# Designing a minibinder against a DUF3168 domain-containing protein

The target is a DUF3168 domain-containing protein, with this sequence: MLTELLELVADTAEKNCSLGTEISLEELPADGGIYAELGEGFTESVSYNKQEVKTIPVLFLCRHADQKRCLEQLCEIAGYLQGLKKYPQGKTFSWLDTTVAKEPSKIGRDEDGVYHYSCILNCKIYC

The starting minibinder: DPPYENLREEVKSKKTGKLERATFLYDKRKNALFVLVGGRLTPVSAEEIKSEEDLERAVNEILAQ

The two are predicted to dock like this:
Amino acid sequence: MLTELLELVADTAEKNCSLGTEISLEELPADGGIYAELGEGFTESVSYNKQEVKTIPVLFLCRHADQKRCLEQLCEIAGYLQGLKKYPQGKTFSWLDTTVAKEPSKIGRDEDGVYHYSCILNCKIYC
Amino acid sequence: DPPYENLREEVKSKKTGKLERATFLYDKRKNALFVLVGGRLTPVSAEEIKSEEDLERAVNEILAQ
Repeated sequence: MLTELLELVADTAEKNCSLGTEISLEELPADGGIYAELGEGFTESVSYNKQEVKTIPVLFLCRHADQKRCLEQLCEIAGYLQGLKKYPQGKTFSWLDTTVAKEPSKIGRDEDGVYHYSCILNCKIYC
Repeated sequence: DPPYENLREEVKSKKTGKLERATFLYDKRKNALFVLVGGRLTPVSAEEIKSEEDLERAVNEILAQ
């Protein structure tokens, strides 16, 4: 379920946003790129619904020497996924809604002059 | 094929005047229609939902509870 969700969310963003790169699910590429993972499970993955609806956070990270590029890519991902009316569906869940939990923002700049940006999207699913 | 169909809409709340995010979910295995709005998943009658006006009415009935 959760692995399928992460893959579906990343694939949806890749196919519908003008990112110029694939979204990695394994690690953030050293020379720049976009990475996605499930957010902190103990604080963001708990559902408070009275039925089988869960809120699953998905973290997006962008690393690039051009911080405008980072911000633009994350804003496009967040805007697209939040704006959908018909979400792709999983085999084990229905993807119902996506909202922004943490707006795209700068994490910092590493010693090599490469900027890091992040955002967190809350994916609501029915399972 | 996934056993679900859904449609997310933004619906104006009569109570607050604000746009609310609402998702209509049809679960094919249960033959049941639900609305996710206001943090709750509420069963609704598929026979009563034929138009966008029906969707708005259903959402506002739930939000009024």

All structures and outcomes described here come from computation, and none has been measured in an experiment.

## Round 1: Positions 8 and 21

The binder takes alanine in place of Arg8 and methionine in place of Arg21. Both arginines form salt bridges with target Asp97 and hydrogen-bond to the target's backbone, Arg8 at Gly83 and Leu84, Arg21 at Gln82 and Thr98.

Predicted affinity falls sharply, and the starting sequence remains the working design. The variant has no reliable modelled complex, probably because neither new side chain can balance the aspartate's charge or donate those hydrogen bonds.

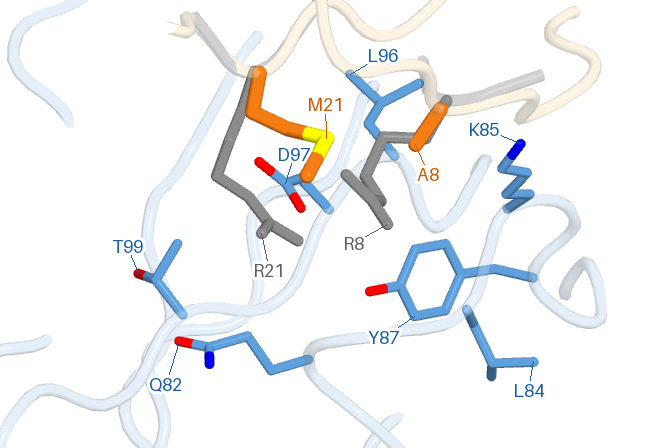
Alanine in place of Arg8 and methionine in place of Arg21, overlaid on the earlier pose near target Lys85 and Asp97, with old side chains gray, new ones orange and target residues blue. Only one of the repeated predictions is pictured each time, with dashes for its possible hydrogen bonds; a bond that most other predictions lack is treated as absent in the text.

## Round 2: Positions 4 and 21

Glutamate goes in place of Tyr4, which rests against target Phe93, Ser94 and Tyr126, and lysine in place of Arg21, a partner of target Asp97.

The predicted effect is strongly negative, and no dependable pose emerges. Glutamate trades an aromatic surface for a charge, while lysine keeps arginine's charge but offers fewer hydrogen bonds. Either could be responsible.

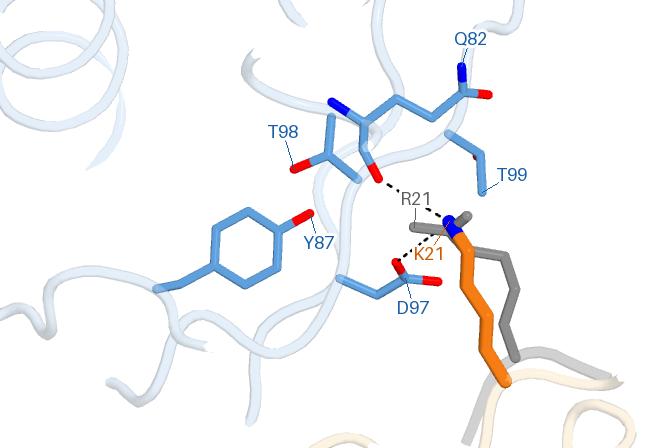
Lysine in place of Arg21, with target Gln82, Asp97 and Thr98.

## Round 3: Positions 4 and 55

This round puts phenylalanine in place of Tyr4, beside target Phe93, Ser94 and Tyr126, and glutamine in place of Leu55, a helix residue with no lasting target contact.

The variant outperforms the starting sequence in silico and becomes the working design. Phe4 keeps the tyrosine's contacts and adds target Thr92. Binder Pro2 gains target Gly90, while binder Leu7 loses target Lys86. Gln55 makes no lasting contact either, so a better fit of the ring without its hydroxyl is a plausible explanation, though the two replacements are not separated.

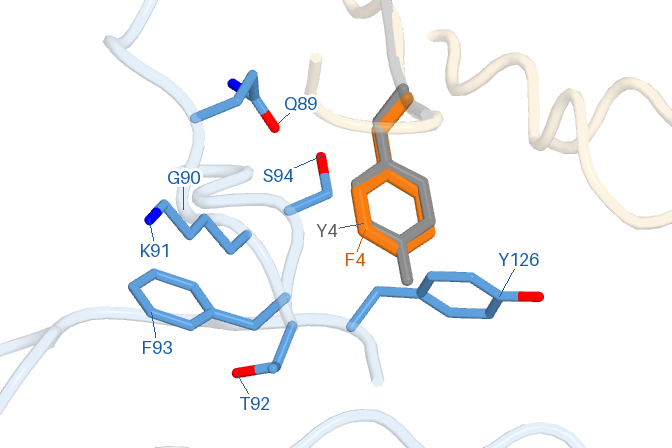
Phenylalanine in place of Tyr4, with target Thr92, Phe93, Ser94 and Tyr126.

## Round 4: Positions 21 and 43

Alanine stands in place of Arg21, which engages target Gln82, Asp97, Thr98 and Thr99. Glutamine stands in place of Pro43, which only grazes target Asn49.

Predicted affinity drops a long way, so the working design is unchanged. Neither new residue holds a target contact, and binder Arg8 loses its bond to target Gly83. Removing the arginine's polar network seems the likelier cause, although the proline may also matter.

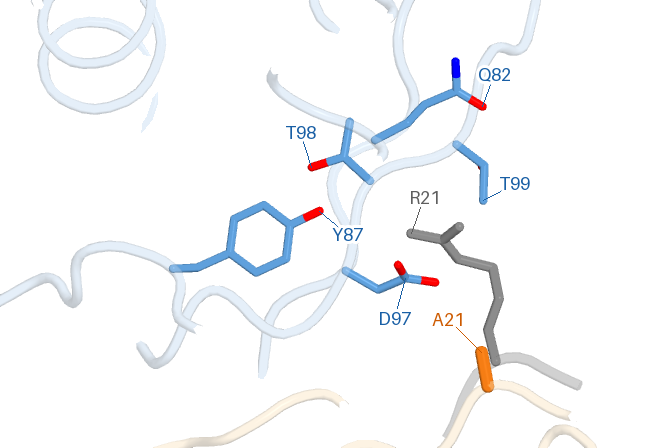
Alanine in place of Arg21, with target Gln82, Asp97, Thr98 and Thr99.

## Round 5: Positions 6 and 41

The replacements are isoleucine in place of Asn6 and alanine in place of Leu41. Asn6 hydrogen-bonds to target Gln89, Ser94 and the Trp95 backbone; Leu41 lies against target Gln51, Val53 and Tyr126.

This pair underperforms badly in silico, leaving no trustworthy pose. Branched isoleucine may crowd its site, and alanine may be too short to cover the hydrophobic surface under Leu41.

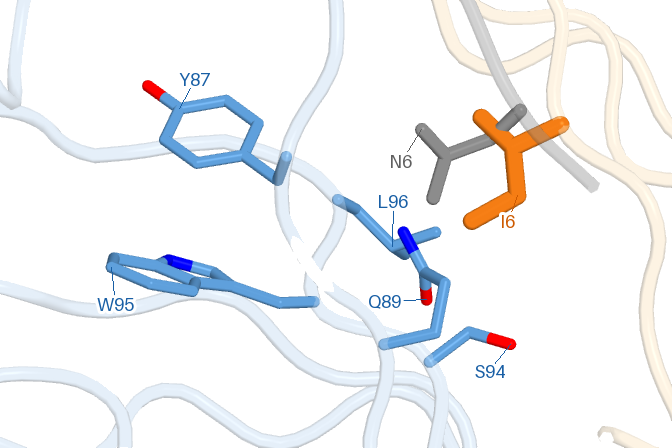
Isoleucine in place of Asn6, with target Gln89, Ser94 and Trp95.

## Round 6: Positions 30 and 36

Here the binder has arginine in place of Lys30, a loop residue that hydrogen-bonds to target Gln51 and Tyr126. It also has proline in place of Leu36, a strand residue touching target Val53, Leu96 and Lys124.

A large fall in predicted affinity follows, with no credible complex. Proline is the natural suspect, since it lacks a backbone NH and tends to disrupt β-strands.

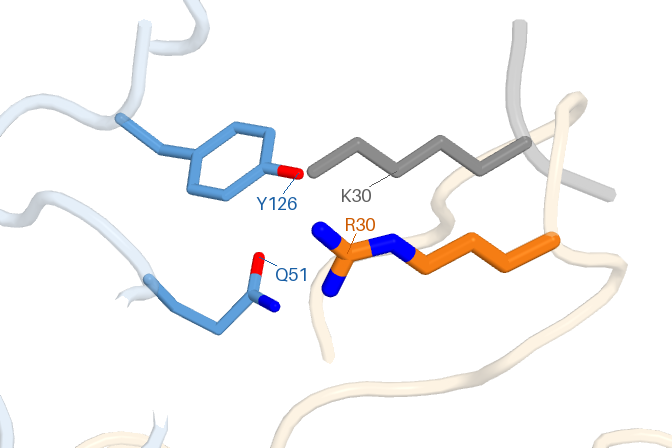
Arginine in place of Lys30, overlaid on the earlier pose near target Gln51 and Tyr126.

## Round 7: Position 41

The only replacement is arginine in place of Leu41, which contacts target Gln51, Val53 and Tyr126.

The predicted effect is heavily negative, and the binder's placement becomes uncertain. This time the loss belongs to one position. A long, charged side chain probably suits the valine and tyrosine surface poorly, and round 5 is consistent with a need for leucine's nonpolar bulk.

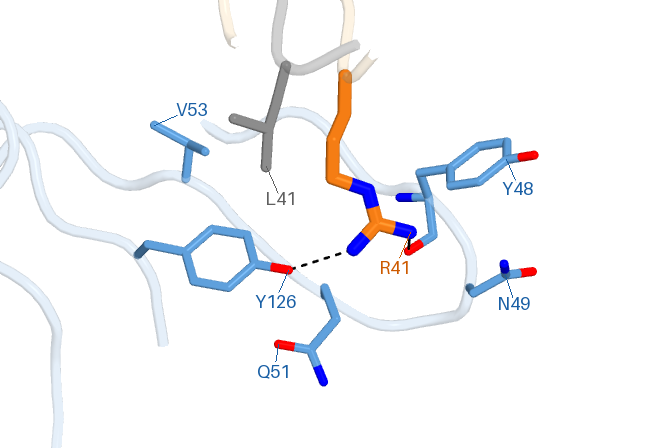
Arginine in place of Leu41, with target Gln51, Val53 and Tyr126.

## Round 8: Positions 4 and 29

Leucine comes in place of Phe4, which spans target Thr92, Phe93, Ser94 and Tyr126. Tryptophan comes in place of Arg29, which brushes target Tyr126 and Cys127.

In silico, the variant greatly underperforms the working design. Leu4 reaches only target Tyr126, and Trp29 finds no stable partner. Binder Pro2 loses target Gln89 and Gly90, and binder Asn6 loses its bond to target Trp95. This suggests that a flat ring holds this end of the binder down better than leucine does, though the tryptophan could contribute to the loss.

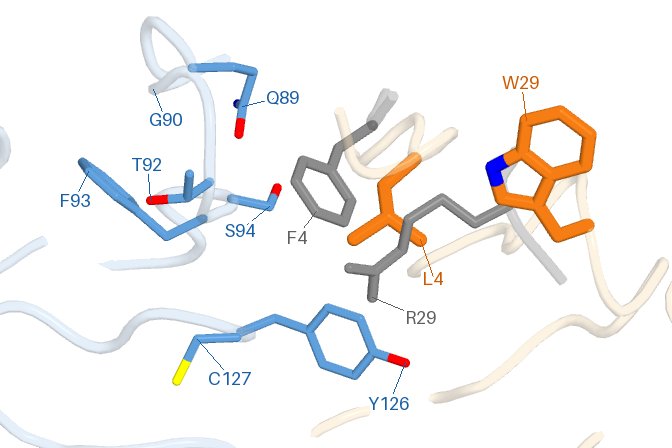
Leucine in place of Phe4 and tryptophan in place of Arg29, with target Phe93, Tyr126 and Cys127.

## Round 9: Positions 25 and 27

The binder receives arginine in place of Leu25 and glutamate in place of Asp27. Leu25 sits against target Leu96 and Tyr126, and Asp27 hydrogen-bonds to that same tyrosine.

Predicted affinity falls steeply, and the complex cannot be modelled with confidence. Arginine brings charge onto a hydrophobic patch, while glutamate's extra carbon may misplace the hydrogen bond. Their shares of the loss are unknown.

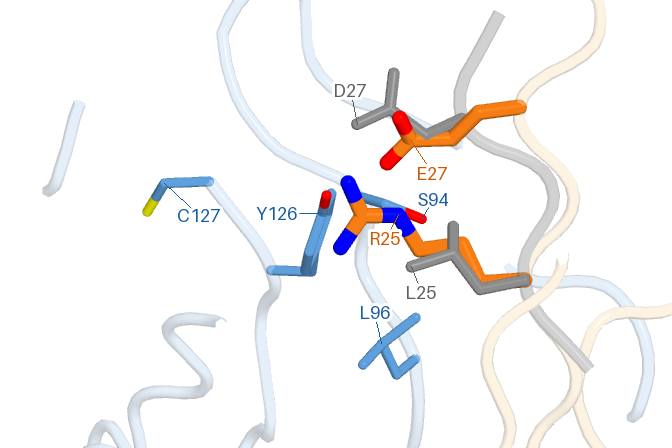
Arginine in place of Leu25 and glutamate in place of Asp27, overlaid on the earlier pose near target Leu96 and Tyr126.

## Round 10: Positions 30 and 36

This variant carries arginine in place of Lys30 and aspartate in place of Leu36. The lysine bonds to target Gln51 and Tyr126; the leucine touches target Val53, Leu96 and Lys124.

Predicted affinity rises, and both replacements join the working design. Asp36 stays against target Leu96 and forms a salt bridge with Lys124, whereas Arg30 only skims target Tyr126. The new charge pair is the likely benefit, although aspartate is never tried alone. Because round 6 also contains Arg30, the gap between the two rounds comes down to aspartate versus proline.

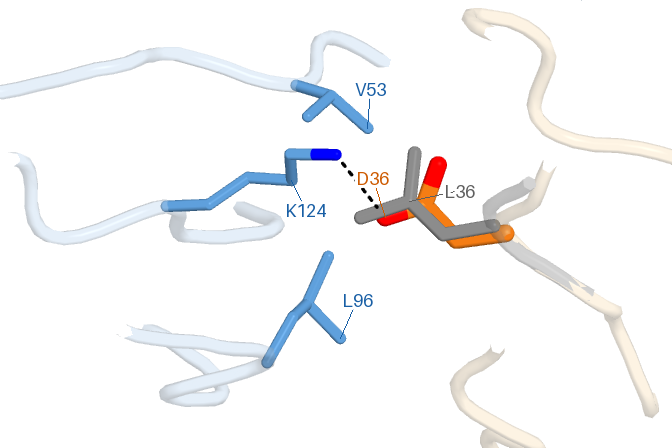
Aspartate in place of Leu36, with target Val53, Leu96 and Lys124.

## Round 11: Positions 4 and 6

Tyrosine goes in place of Phe4, which now contacts target Gln89, Thr92, Phe93, Ser94 and Tyr126. Glutamine goes in place of Asn6, the hydrogen-bond partner of target Gln89, Ser94 and Trp95.

The result is a strongly negative predicted effect. Tyr4 lacks the target Gln89 and Thr92 contacts, and Gln6 keeps only the hydrogen bond to target Trp95. Binder Arg8 also loses its bonds to the backbone of target Gly83 and Lys85. Both new side chains are larger and may push the binder's first strand out of position.

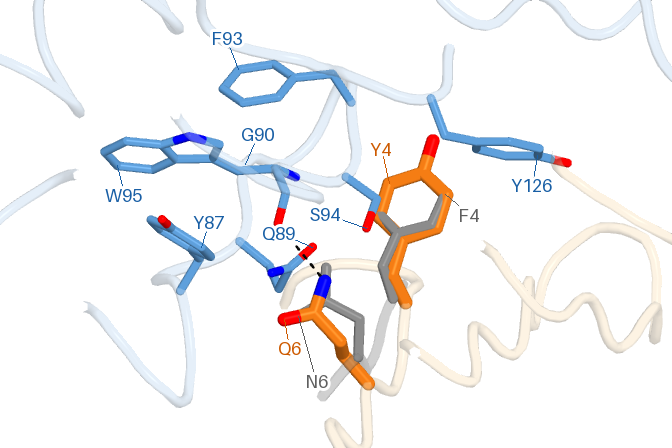
Tyrosine in place of Phe4 and glutamine in place of Asn6, with target Gln89, Ser94, Trp95 and Tyr126.

## Round 12: Positions 3 and 41

The round pairs tyrosine in place of Pro3, which lightly touches target Gly90 and Lys91, with alanine in place of Leu41, which covers target Val53 and Tyr126.

The variant underperforms by a wide margin in silico and yields no convincing pose. Lost hydrophobic contact at position 41 would fit rounds 5 and 7, but an effect of the tyrosine cannot be excluded.

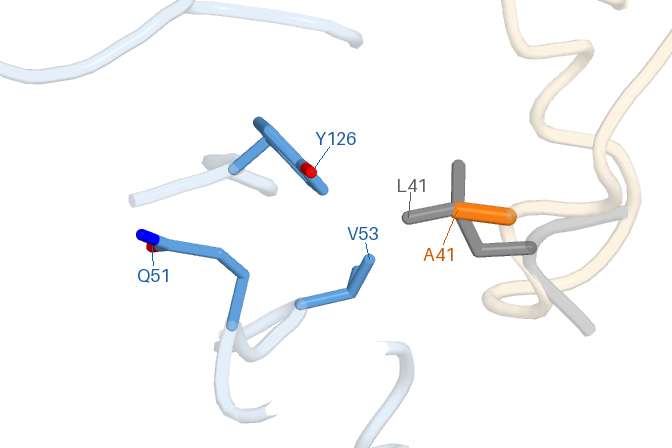
Alanine in place of Leu41, with target Gln51, Val53 and Tyr126.

## Round 13: Position 6

The single replacement is alanine in place of Asn6, whose hydrogen bonds go to target Gln89, Ser94 and the Trp95 backbone.

The predicted effect is positive, and Ala6 enters the working design. It makes only glancing contacts, while binder Arg8 gains one with target Tyr87. The contacts do not fully explain the gain. Perhaps the site is tight, or asparagine's bonds do not repay the cost of shedding water. A preference for small size would also fit the isoleucine and glutamine variants.

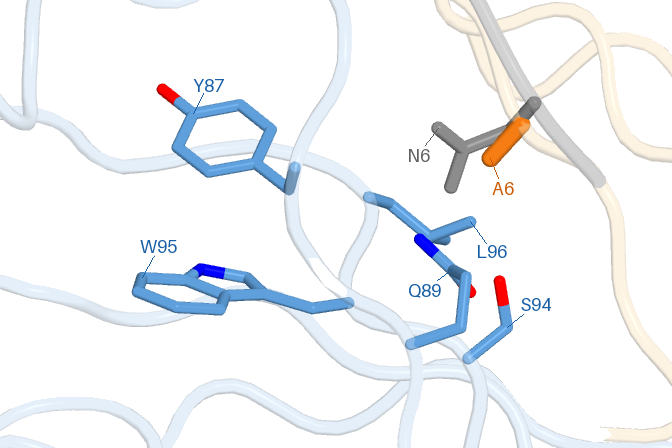
Alanine in place of Asn6, with target Tyr87, Gln89, Ser94 and Trp95.

## Round 14: Positions 6 and 23

Leucine is put in place of Ala6, which lightly contacts target residues including Gln89 and Trp95. Tryptophan is put in place of Thr23, which rests on target Leu96 and hydrogen-bonds to its backbone.

Predicted affinity falls far below that of the working design, with no reliable pose. Both replacements add bulk where space may be limited, and tryptophan also removes the threonine hydroxyl.

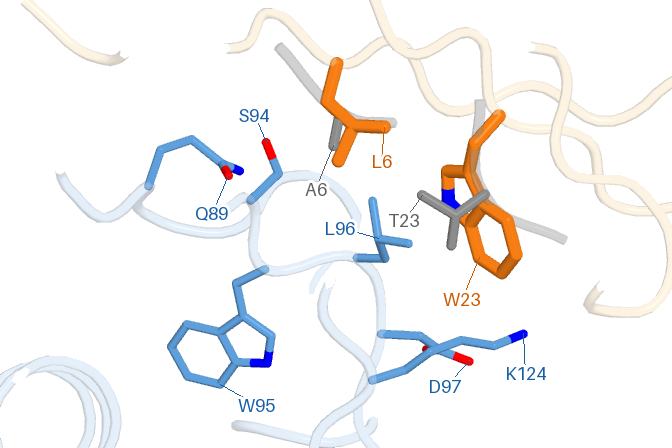
Leucine in place of Ala6 and tryptophan in place of Thr23, with target Ser94, Trp95 and Leu96.

## Round 15: Position 8

The binder takes histidine in place of Arg8. The arginine bridges to target Asp97, bonds to the backbone of Gly83, Leu84 and Lys85, and lies against Tyr87.

On its own, this replacement has a large negative predicted effect. His8 keeps the target Lys85 and Tyr87 contacts and bonds to the Leu96 backbone, but loses Asp97, Gly83 and Leu84. Binder Arg21 shifts too, exchanging its bonds to target Gln82 and Thr98 for one to Leu84. Shorter and mostly uncharged, histidine apparently cannot sustain the network that the two arginines share.

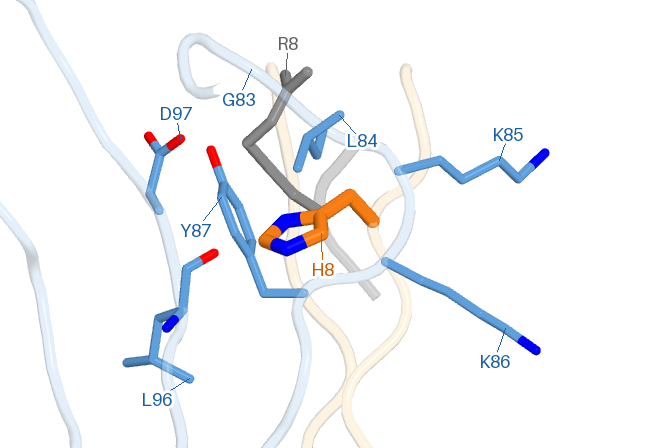
Histidine in place of Arg8, with target Gly83, Leu84, Lys85, Tyr87 and Asp97.

## Round 16: Positions 4 and 27

Tyrosine appears in place of Phe4, next to target Thr92, Phe93, Ser94 and Tyr126. Serine appears in place of Asp27, which touches and hydrogen-bonds to target Tyr126.

The pair underperforms severely in silico, and its pose is unresolved. Tyrosine at position 4 is compatible with a modelled complex in the starting design, so suspicion leans toward the short serine failing to reach target Tyr126. Both may play a part.

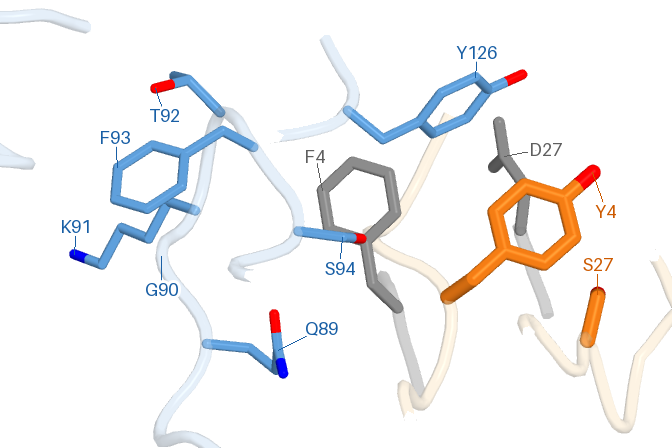
Tyrosine in place of Phe4 and serine in place of Asp27, with target Thr92, Phe93 and Tyr126.

## The final design

The best design overall is the one from round 13: DPPFEALREEVKSKKTGKLERATFLYDKRRNALFVDVGGRLTPVSAEEIKSEEDQERAVNEILAQ

It carries Phe4, Ala6, Arg30, Asp36 and Gln55. Its predicted affinity is far above that of the starting sequence, and its interface is modelled with confidence.

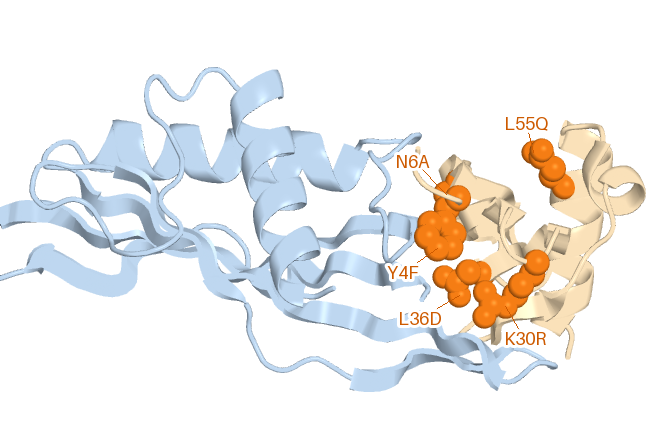
The final complex, with the target pale blue, the binder pale orange and the side chains that differ from the start as orange spheres.

## What this target wants

The predictions favor arginines at binder positions 8 and 21, where they share target Asp97 and bond to the nearby backbone. They also favor nonpolar cover around target Tyr126: phenylalanine at binder position 4 and leucines at 25 and 41. The best models keep binder Thr23 against target Leu96 and binder Asp27 against target Tyr126, with a small residue at position 6 and an aspartate at 36 facing target Lys124. The evidence is firmest at positions 6, 8 and 41, where replacements are tried singly.

The predictions argue against shortening the arginines, putting charge at 4, 25 or 41, shrinking Leu41, adding bulk at 6 or 23, and placing proline in the strand at 36.